A phenylalanine follows directly after a proline on a helical stretch of hemerythrin from Gammaproteobacteria, with more phenylalanines, arginines and glutamates nearby. This protein is our target, and the starting design is a 91-residue minibinder.

The target sequence: MPGSAEKKPLLLLGYDPIDEDHRDFMAIIEDIMGVDNVGFATMFEALLSHTEAHFERENKLMEASGYPAMGEHRGEHARVMGEFKQFHQRVKRGLIPFGRAFVAERLLPWFELHITTMDAALAAHLRASHH

The starting binder: SAARIRHAILIRFLRYVRSVSPFLYAGAKAYAEEAGGVDIRDPDSDPSSLDFEILAEEIVAGFEPTLSPRRYRRAKRELERFRRADRRYAN

A model of the two together, with the target as the first chain:
Amino acid sequence: MPGSAEKKPLLLLGYDPIDEDHRDFMAIIEDIMGVDNVGFATMFEALLSHTEAHFERENKLMEASGYPAMGEHRGEHARVMGEFKQFHQRVKRGLIPFGRAFVAERLLPWFELHITTMDAALAAHLRASHH
Amino acid sequence: SAARIRHAILIRFLRYVRSVSPFLYAGAKAYAEEAGGVDIRDPDSDPSSLDFEILAEEIVAGFEPTLSPRRYRRAKRELERFRRADRRYAN
């Protein structure tokens, strides 16, 4: 069976609220990869909004659970959101190729690394502290 | 030809952007290919539909939050040299 691309499964961290947010993130990613330029701007904004809400939910969990590495984790969220919002401005001005490249070549690779490193540590902390 | 020279300027511009920010390079490349219709691997590909000034301005704006003030001024000067070079063969 030549040419069958292995689809990388989403890493589940064992903390349902975070795993659900990550699953929803990937569903939007899959949809946005196939959308034409007419629909792209709307879907990019939806992805941004989901990501912002997800980061805010994680920030609240880190505060409530006393997560020791909260400062570093929130700092990473802020940097990603800053970049996301800058590219959103380009998308709103009709510079769609910037948005497509951001999603495919920067955001998705960052997300895959982030969930296996920083989010995995957070999920373990939340399970151990029963939050 | 002027088109070939402008293509070469674009390639050098993209290489410079990549050396400073792989992050912005991906966007710049996609813009040149999709909005400009440029095949960056074909030196005969005509870049005249590409709005190079818009592309360069977006890159300058993208460098500002990611570079120290000193590095930003240097990058801005380098980008201005590419813009001047392109204008020479566009007009």

That phenylalanine is the target's F98. Below, residues numbered 83 and up belong to the target, and lower numbers to the binder. Each candidate is made from, and compared with, the best design so far, called the baseline. All structures and binding effects here are computed predictions, and none is an experimental measurement.

What does E58D do in the binder's third helix? It is predicted to be deleterious, so the baseline stays. Aspartate keeps the charge on a shorter side chain, but neither design can be placed reliably on the target, so contacts offer no explanation.

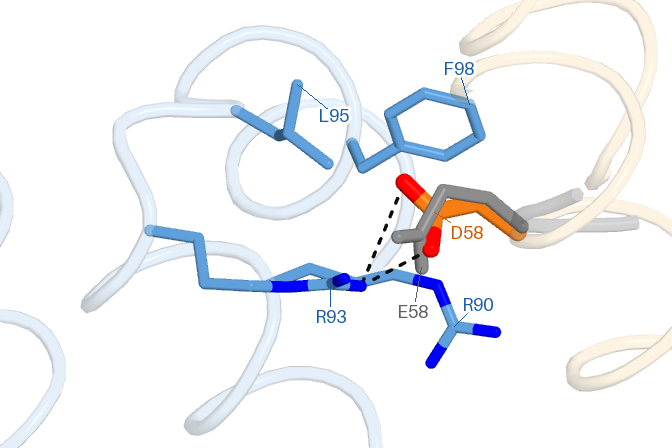
E58D is shown near target R90, R93, L95 and F98, with the old side chain in gray, the new one in orange and target residues in blue. Only one of the repeated predictions is pictured each time, with dashes for its possible hydrogen bonds; the text counts only contacts that most of the models share.

How about A26L, in the second helix? This edit is expected to enhance affinity greatly, and it enters the baseline. The binder now adopts a well-defined pose, with L26 against the target's E105. Leucine probably reaches the nonpolar stem of that glutamate where alanine falls short.

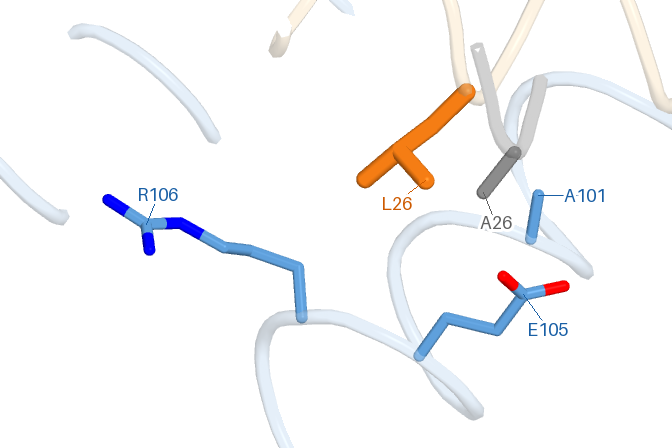
A26L is shown with target A101, E105 and R106.

What happens one turn along, with A30R? The candidate is far inferior by the score and is dropped. A30 rests on the target's P97, while arginine also reaches R100 and A101, and binder F23 picks up R106. These added contacts do not explain the loss, though a positive charge beside R100 may be costly.

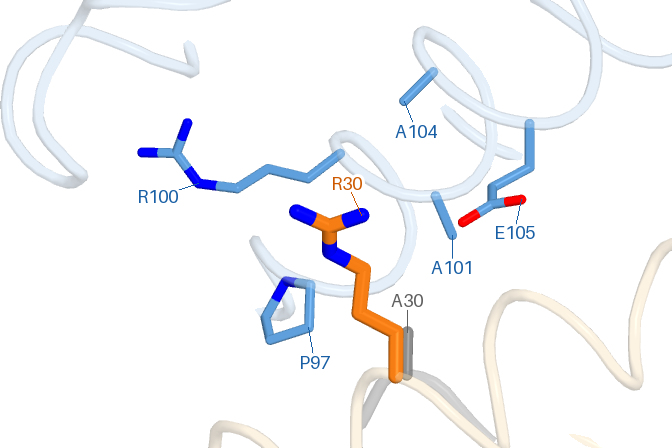
A30R is shown with target P97, R100, A101 and E105.

How does Y31F+E58S fare? It underperforms in silico. F31 lies against the target's L95, P97 and F98 just as tyrosine does. S58 hydrogen-bonds to R90 but gives up the glutamate's salt bridges to R90 and R93 and its contact with L95. That is the likelier cause, although the edits are not tested separately.

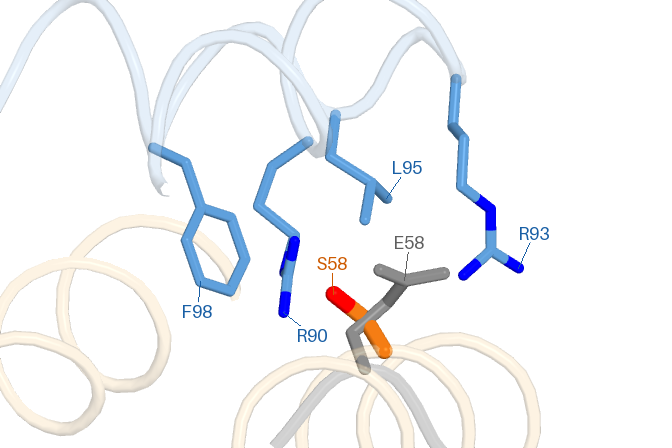
E58S is shown with target R90, R93, L95 and F98.

And L55A+E58K+A61L, all in the third helix? The combination is predicted to be severely damaging, and no reliable pose remains. In the baseline, L55 leans on the target's F98, E58 pairs with R90 and R93, and A61 grazes R90. Shrinking the leucine and pointing a lysine at arginines could both hurt, but the blame cannot be divided.

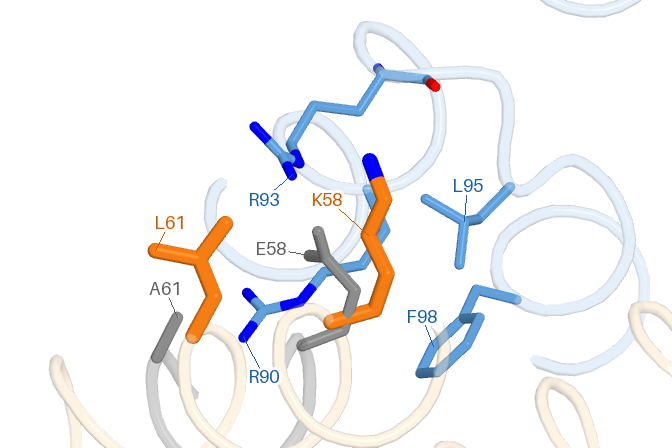
E58K+A61L is laid onto the earlier design's pose, beside target R90, R93, L95 and F98.

What comes of F23Y+L24S? It is expected to reduce affinity sharply. Binder F23 nestles among the target's E83, Q86, F87 and F102, while L24 only brushes Q86 and F87. With a hydroxyl added at each position, the binder has no dependable placement.

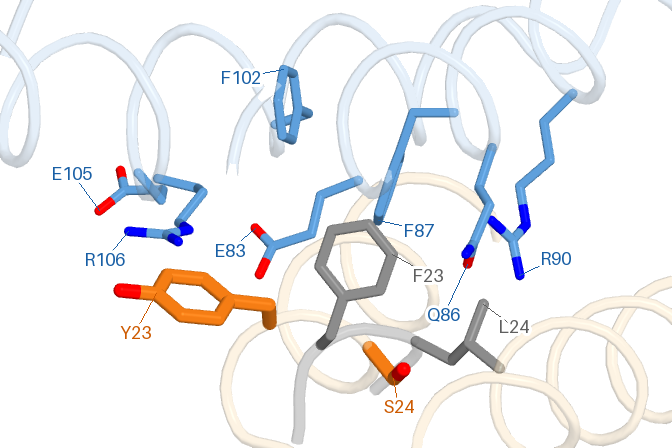
F23Y+L24S is shown with target residues including E83, Q86, F87 and F102.

What if the pair is F23M+L24S? This version is predicted to be neutral and is not adopted. M23 touches the target's E83, F87, F102 and R106, and S24 makes no lasting contact. Since both candidates carry S24, tyrosine accounts for the gap between them. Its hydroxyl may suit the phenylalanine-lined patch poorly, whereas methionine is nonpolar and flexible.

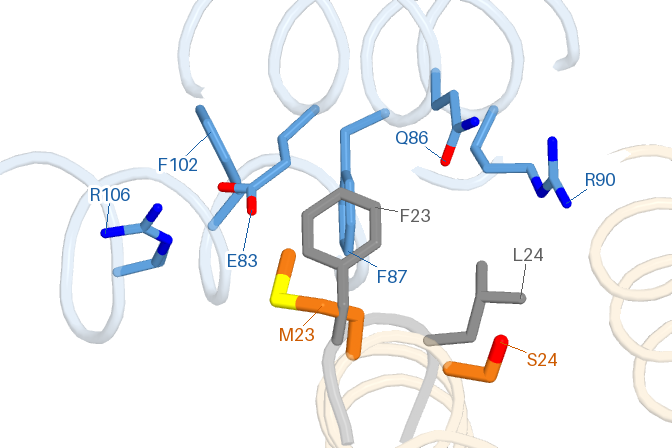
F23M+L24S is shown with target residues including E83, F87, F102 and R106.

Where does F23Y+L26R+A28L land? It underperforms badly in silico, with no settled pose. The suspect tyrosine returns, arginine replaces the leucine on the target's E105, and leucine enlarges an alanine that skims F98. Any of these could contribute.

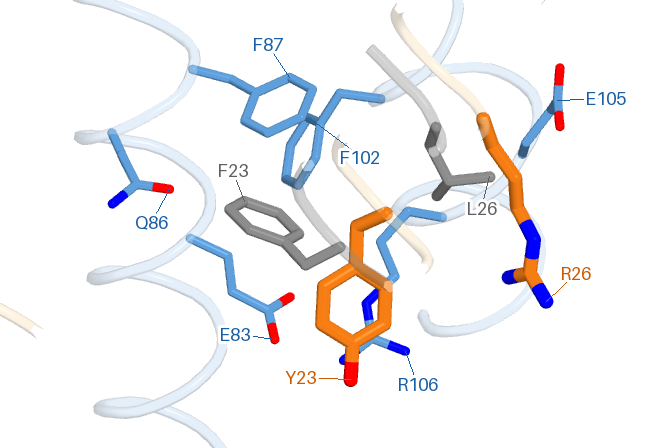
F23Y+L26R is laid onto the earlier design's pose, near target E83, F87, F102 and E105.

What does added bulk do in G27V+A28L? It is predicted to be strongly deleterious. G27 lightly touches the target's F87 and F98, A28 skims F98, and the candidate cannot be placed with confidence. Small residues here may be what lets the helix approach those rings.

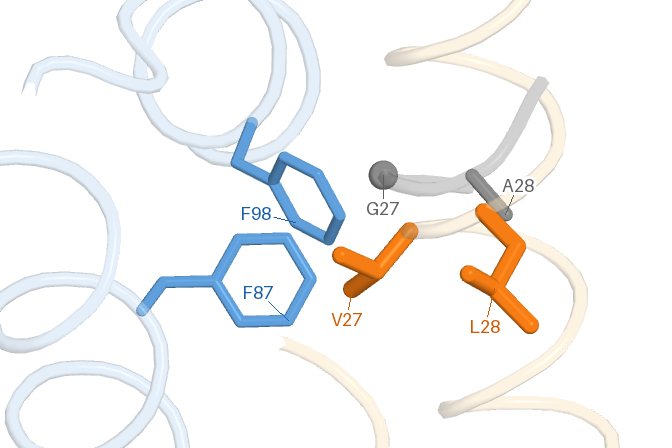
G27V+A28L is laid onto the earlier design's pose, beside target F87 and F98.

How does L24W+A30R turn out? It is far superior by the score, and both edits join A26L in the baseline. Where leucine only brushes the target, W24 spreads over Q86, F87, R90 and F98. R30 extends from P97 to R100 and A101 as before, but now also forms a salt bridge with E105. Tryptophan is the only difference from the earlier A30R candidate, and its broad ring may seat the helix so that the arginine finds a partner. Whether R30 itself helps remains open.

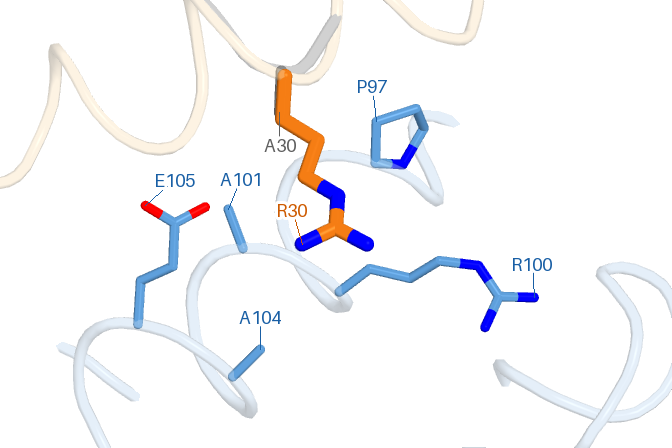
A30R is shown among target P97, R100, A101, A104 and E105.

What is the effect of G62Y? A large reduction in affinity is expected. The binder's glycine sits at the very edge of contact with the target's Q86 and R90, and with tyrosine the pose becomes uncertain. There may be little room for a side chain here.

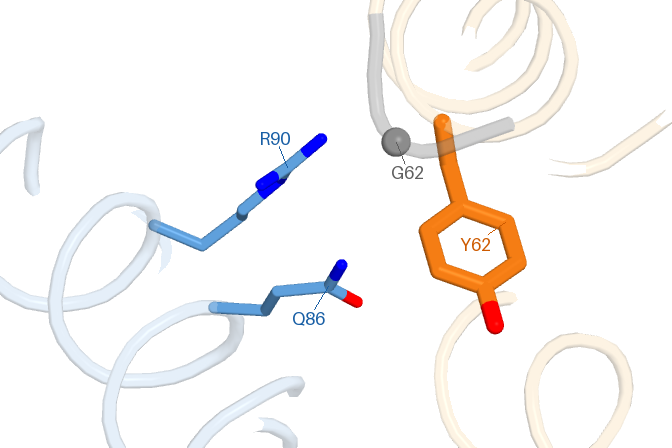
G62Y is shown with target Q86 and R90.

What about L26R by itself? It is predicted to be highly damaging. Arginine keeps the contact with the target's E105 and even adds a salt bridge, but the interface shifts. Binder W24 loses Q86 and R90, F23 trades E83 for E105 and R106, and E58 gains F98. The new ion pair seems to come at the cost of better packing elsewhere.

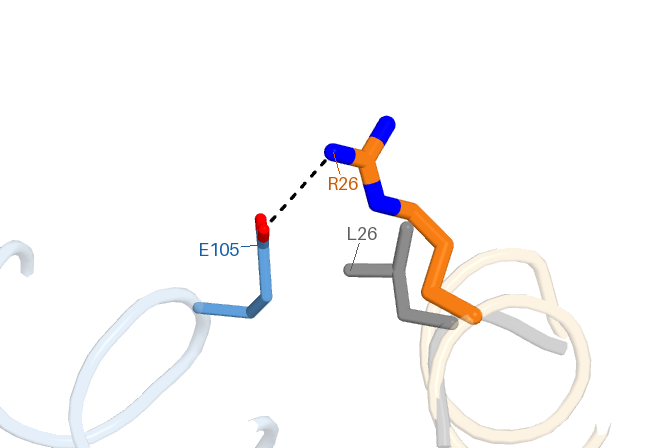
L26R is shown with target E105, with the old binder laid onto the new pose.

How does R30W compare? It comes out about level by the score, so R30 stays. Tryptophan also covers the target's P97, R100 and A101, extends to A104 and E105, and replaces the E105 salt bridge with a hydrogen bond. Broader packing may offset the lost charge pair.

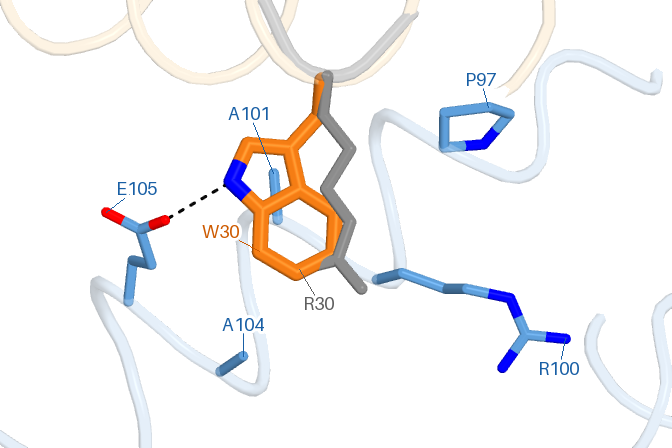
R30W is shown with target P97, R100, A101, A104 and E105.

What follows from P65S, in the third helix? The edit is predicted to be tolerated, with no clear gain, and the baseline is unchanged. Proline's glancing contact with the target's Q86 becomes a hydrogen bond, which may be worth little when water can serve the same role.

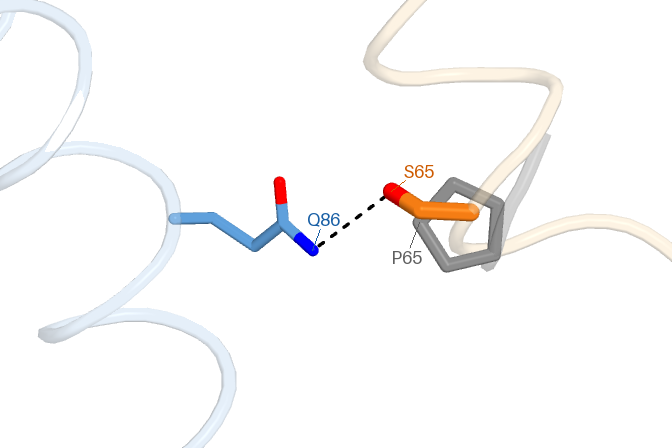
P65S is shown with target Q86.

And G62D? This candidate underperforms by a wide margin in silico. An acid might seem a natural partner for the target's R90, which the glycine grazes, yet no trustworthy pose emerges. With two such different side chains disfavored here, crowding is a plausible explanation.

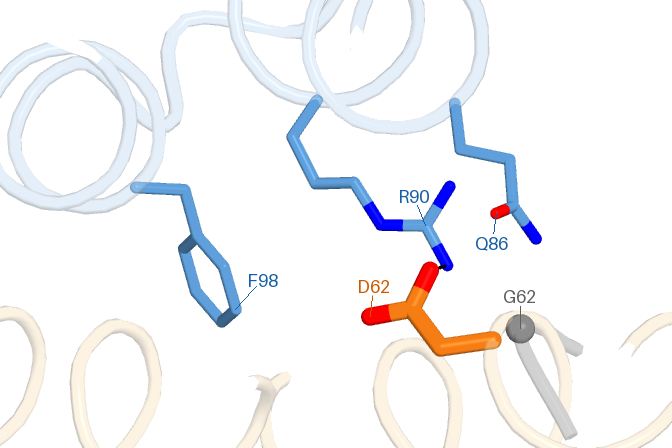
G62D is shown with target Q86, R90 and F98.

What does F23L+A61E+P65S bring? It is predicted to be advantageous and becomes the baseline. L23 keeps the phenylalanine's contacts with the target's E83, F87 and F102 and adds R106. Where A61 grazes R90, E61 forms a salt bridge with R93, and binder E58 now also rests against that arginine. S65, like the proline, hardly meets Q86. P65S alone is predicted to be neutral, which points toward the other edits, but neither is isolated.

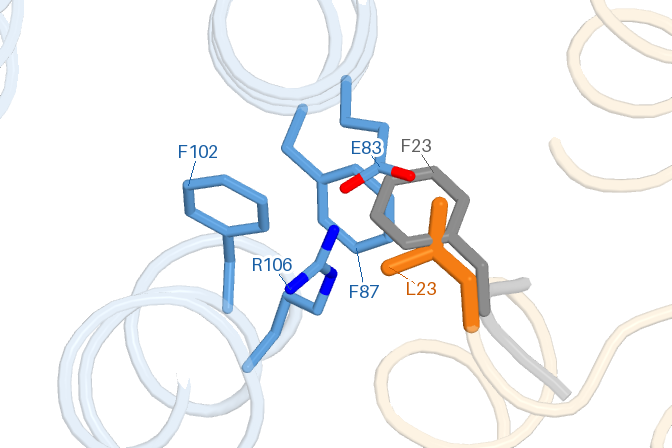
F23L is shown with target E83, F87, F102 and R106.

That candidate is the best overall, carrying F23L+L24W+A26L+A30R+A61E+P65S. It far outperforms the starting design in silico, and its interface is predicted with confidence.

The final binder: SAARIRHAILIRFLRYVRSVSPLWYLGAKRYAEEAGGVDIRDPDSDPSSLDFEILAEEIVEGFESTLSPRRYRRAKRELERFRRADRRYAN

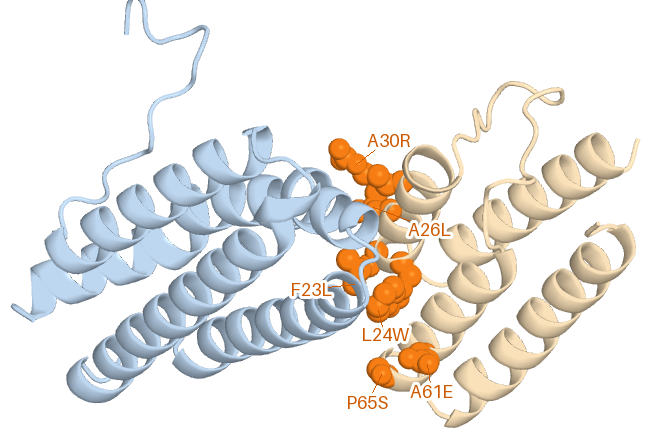
The whole final complex is shown with the target in pale blue, the binder in pale orange and side chains that differ from the start as orange spheres.

Against this target, the predictions favor a second helix that lays nonpolar side chains over and around the target's F87, F98 and F102. That means leucine, phenylalanine or methionine at binder position 23, a broad tryptophan at 24, and leucine at 26 against E105. With W24 present, position 30 can be arginine or tryptophan, reaching from P97 to E105. Binder Y31 covers L95, P97 and F98, with E34 also on P97. From the third helix, L55 and I59 meet F98, while glutamates face the target's arginines: E58 pairs with R90 and R93, and E61 with R93.

The predictions disfavor tyrosine at binder position 23, arginine at 26, and arginine at 30 without W24. Every candidate that shortens E58 or reverses its charge also loses ground. G62 is best left as glycine, and the G27 and A28 pair kept small, since a residue that scarcely meets the target may be leaving room for the rest of the binder to fit.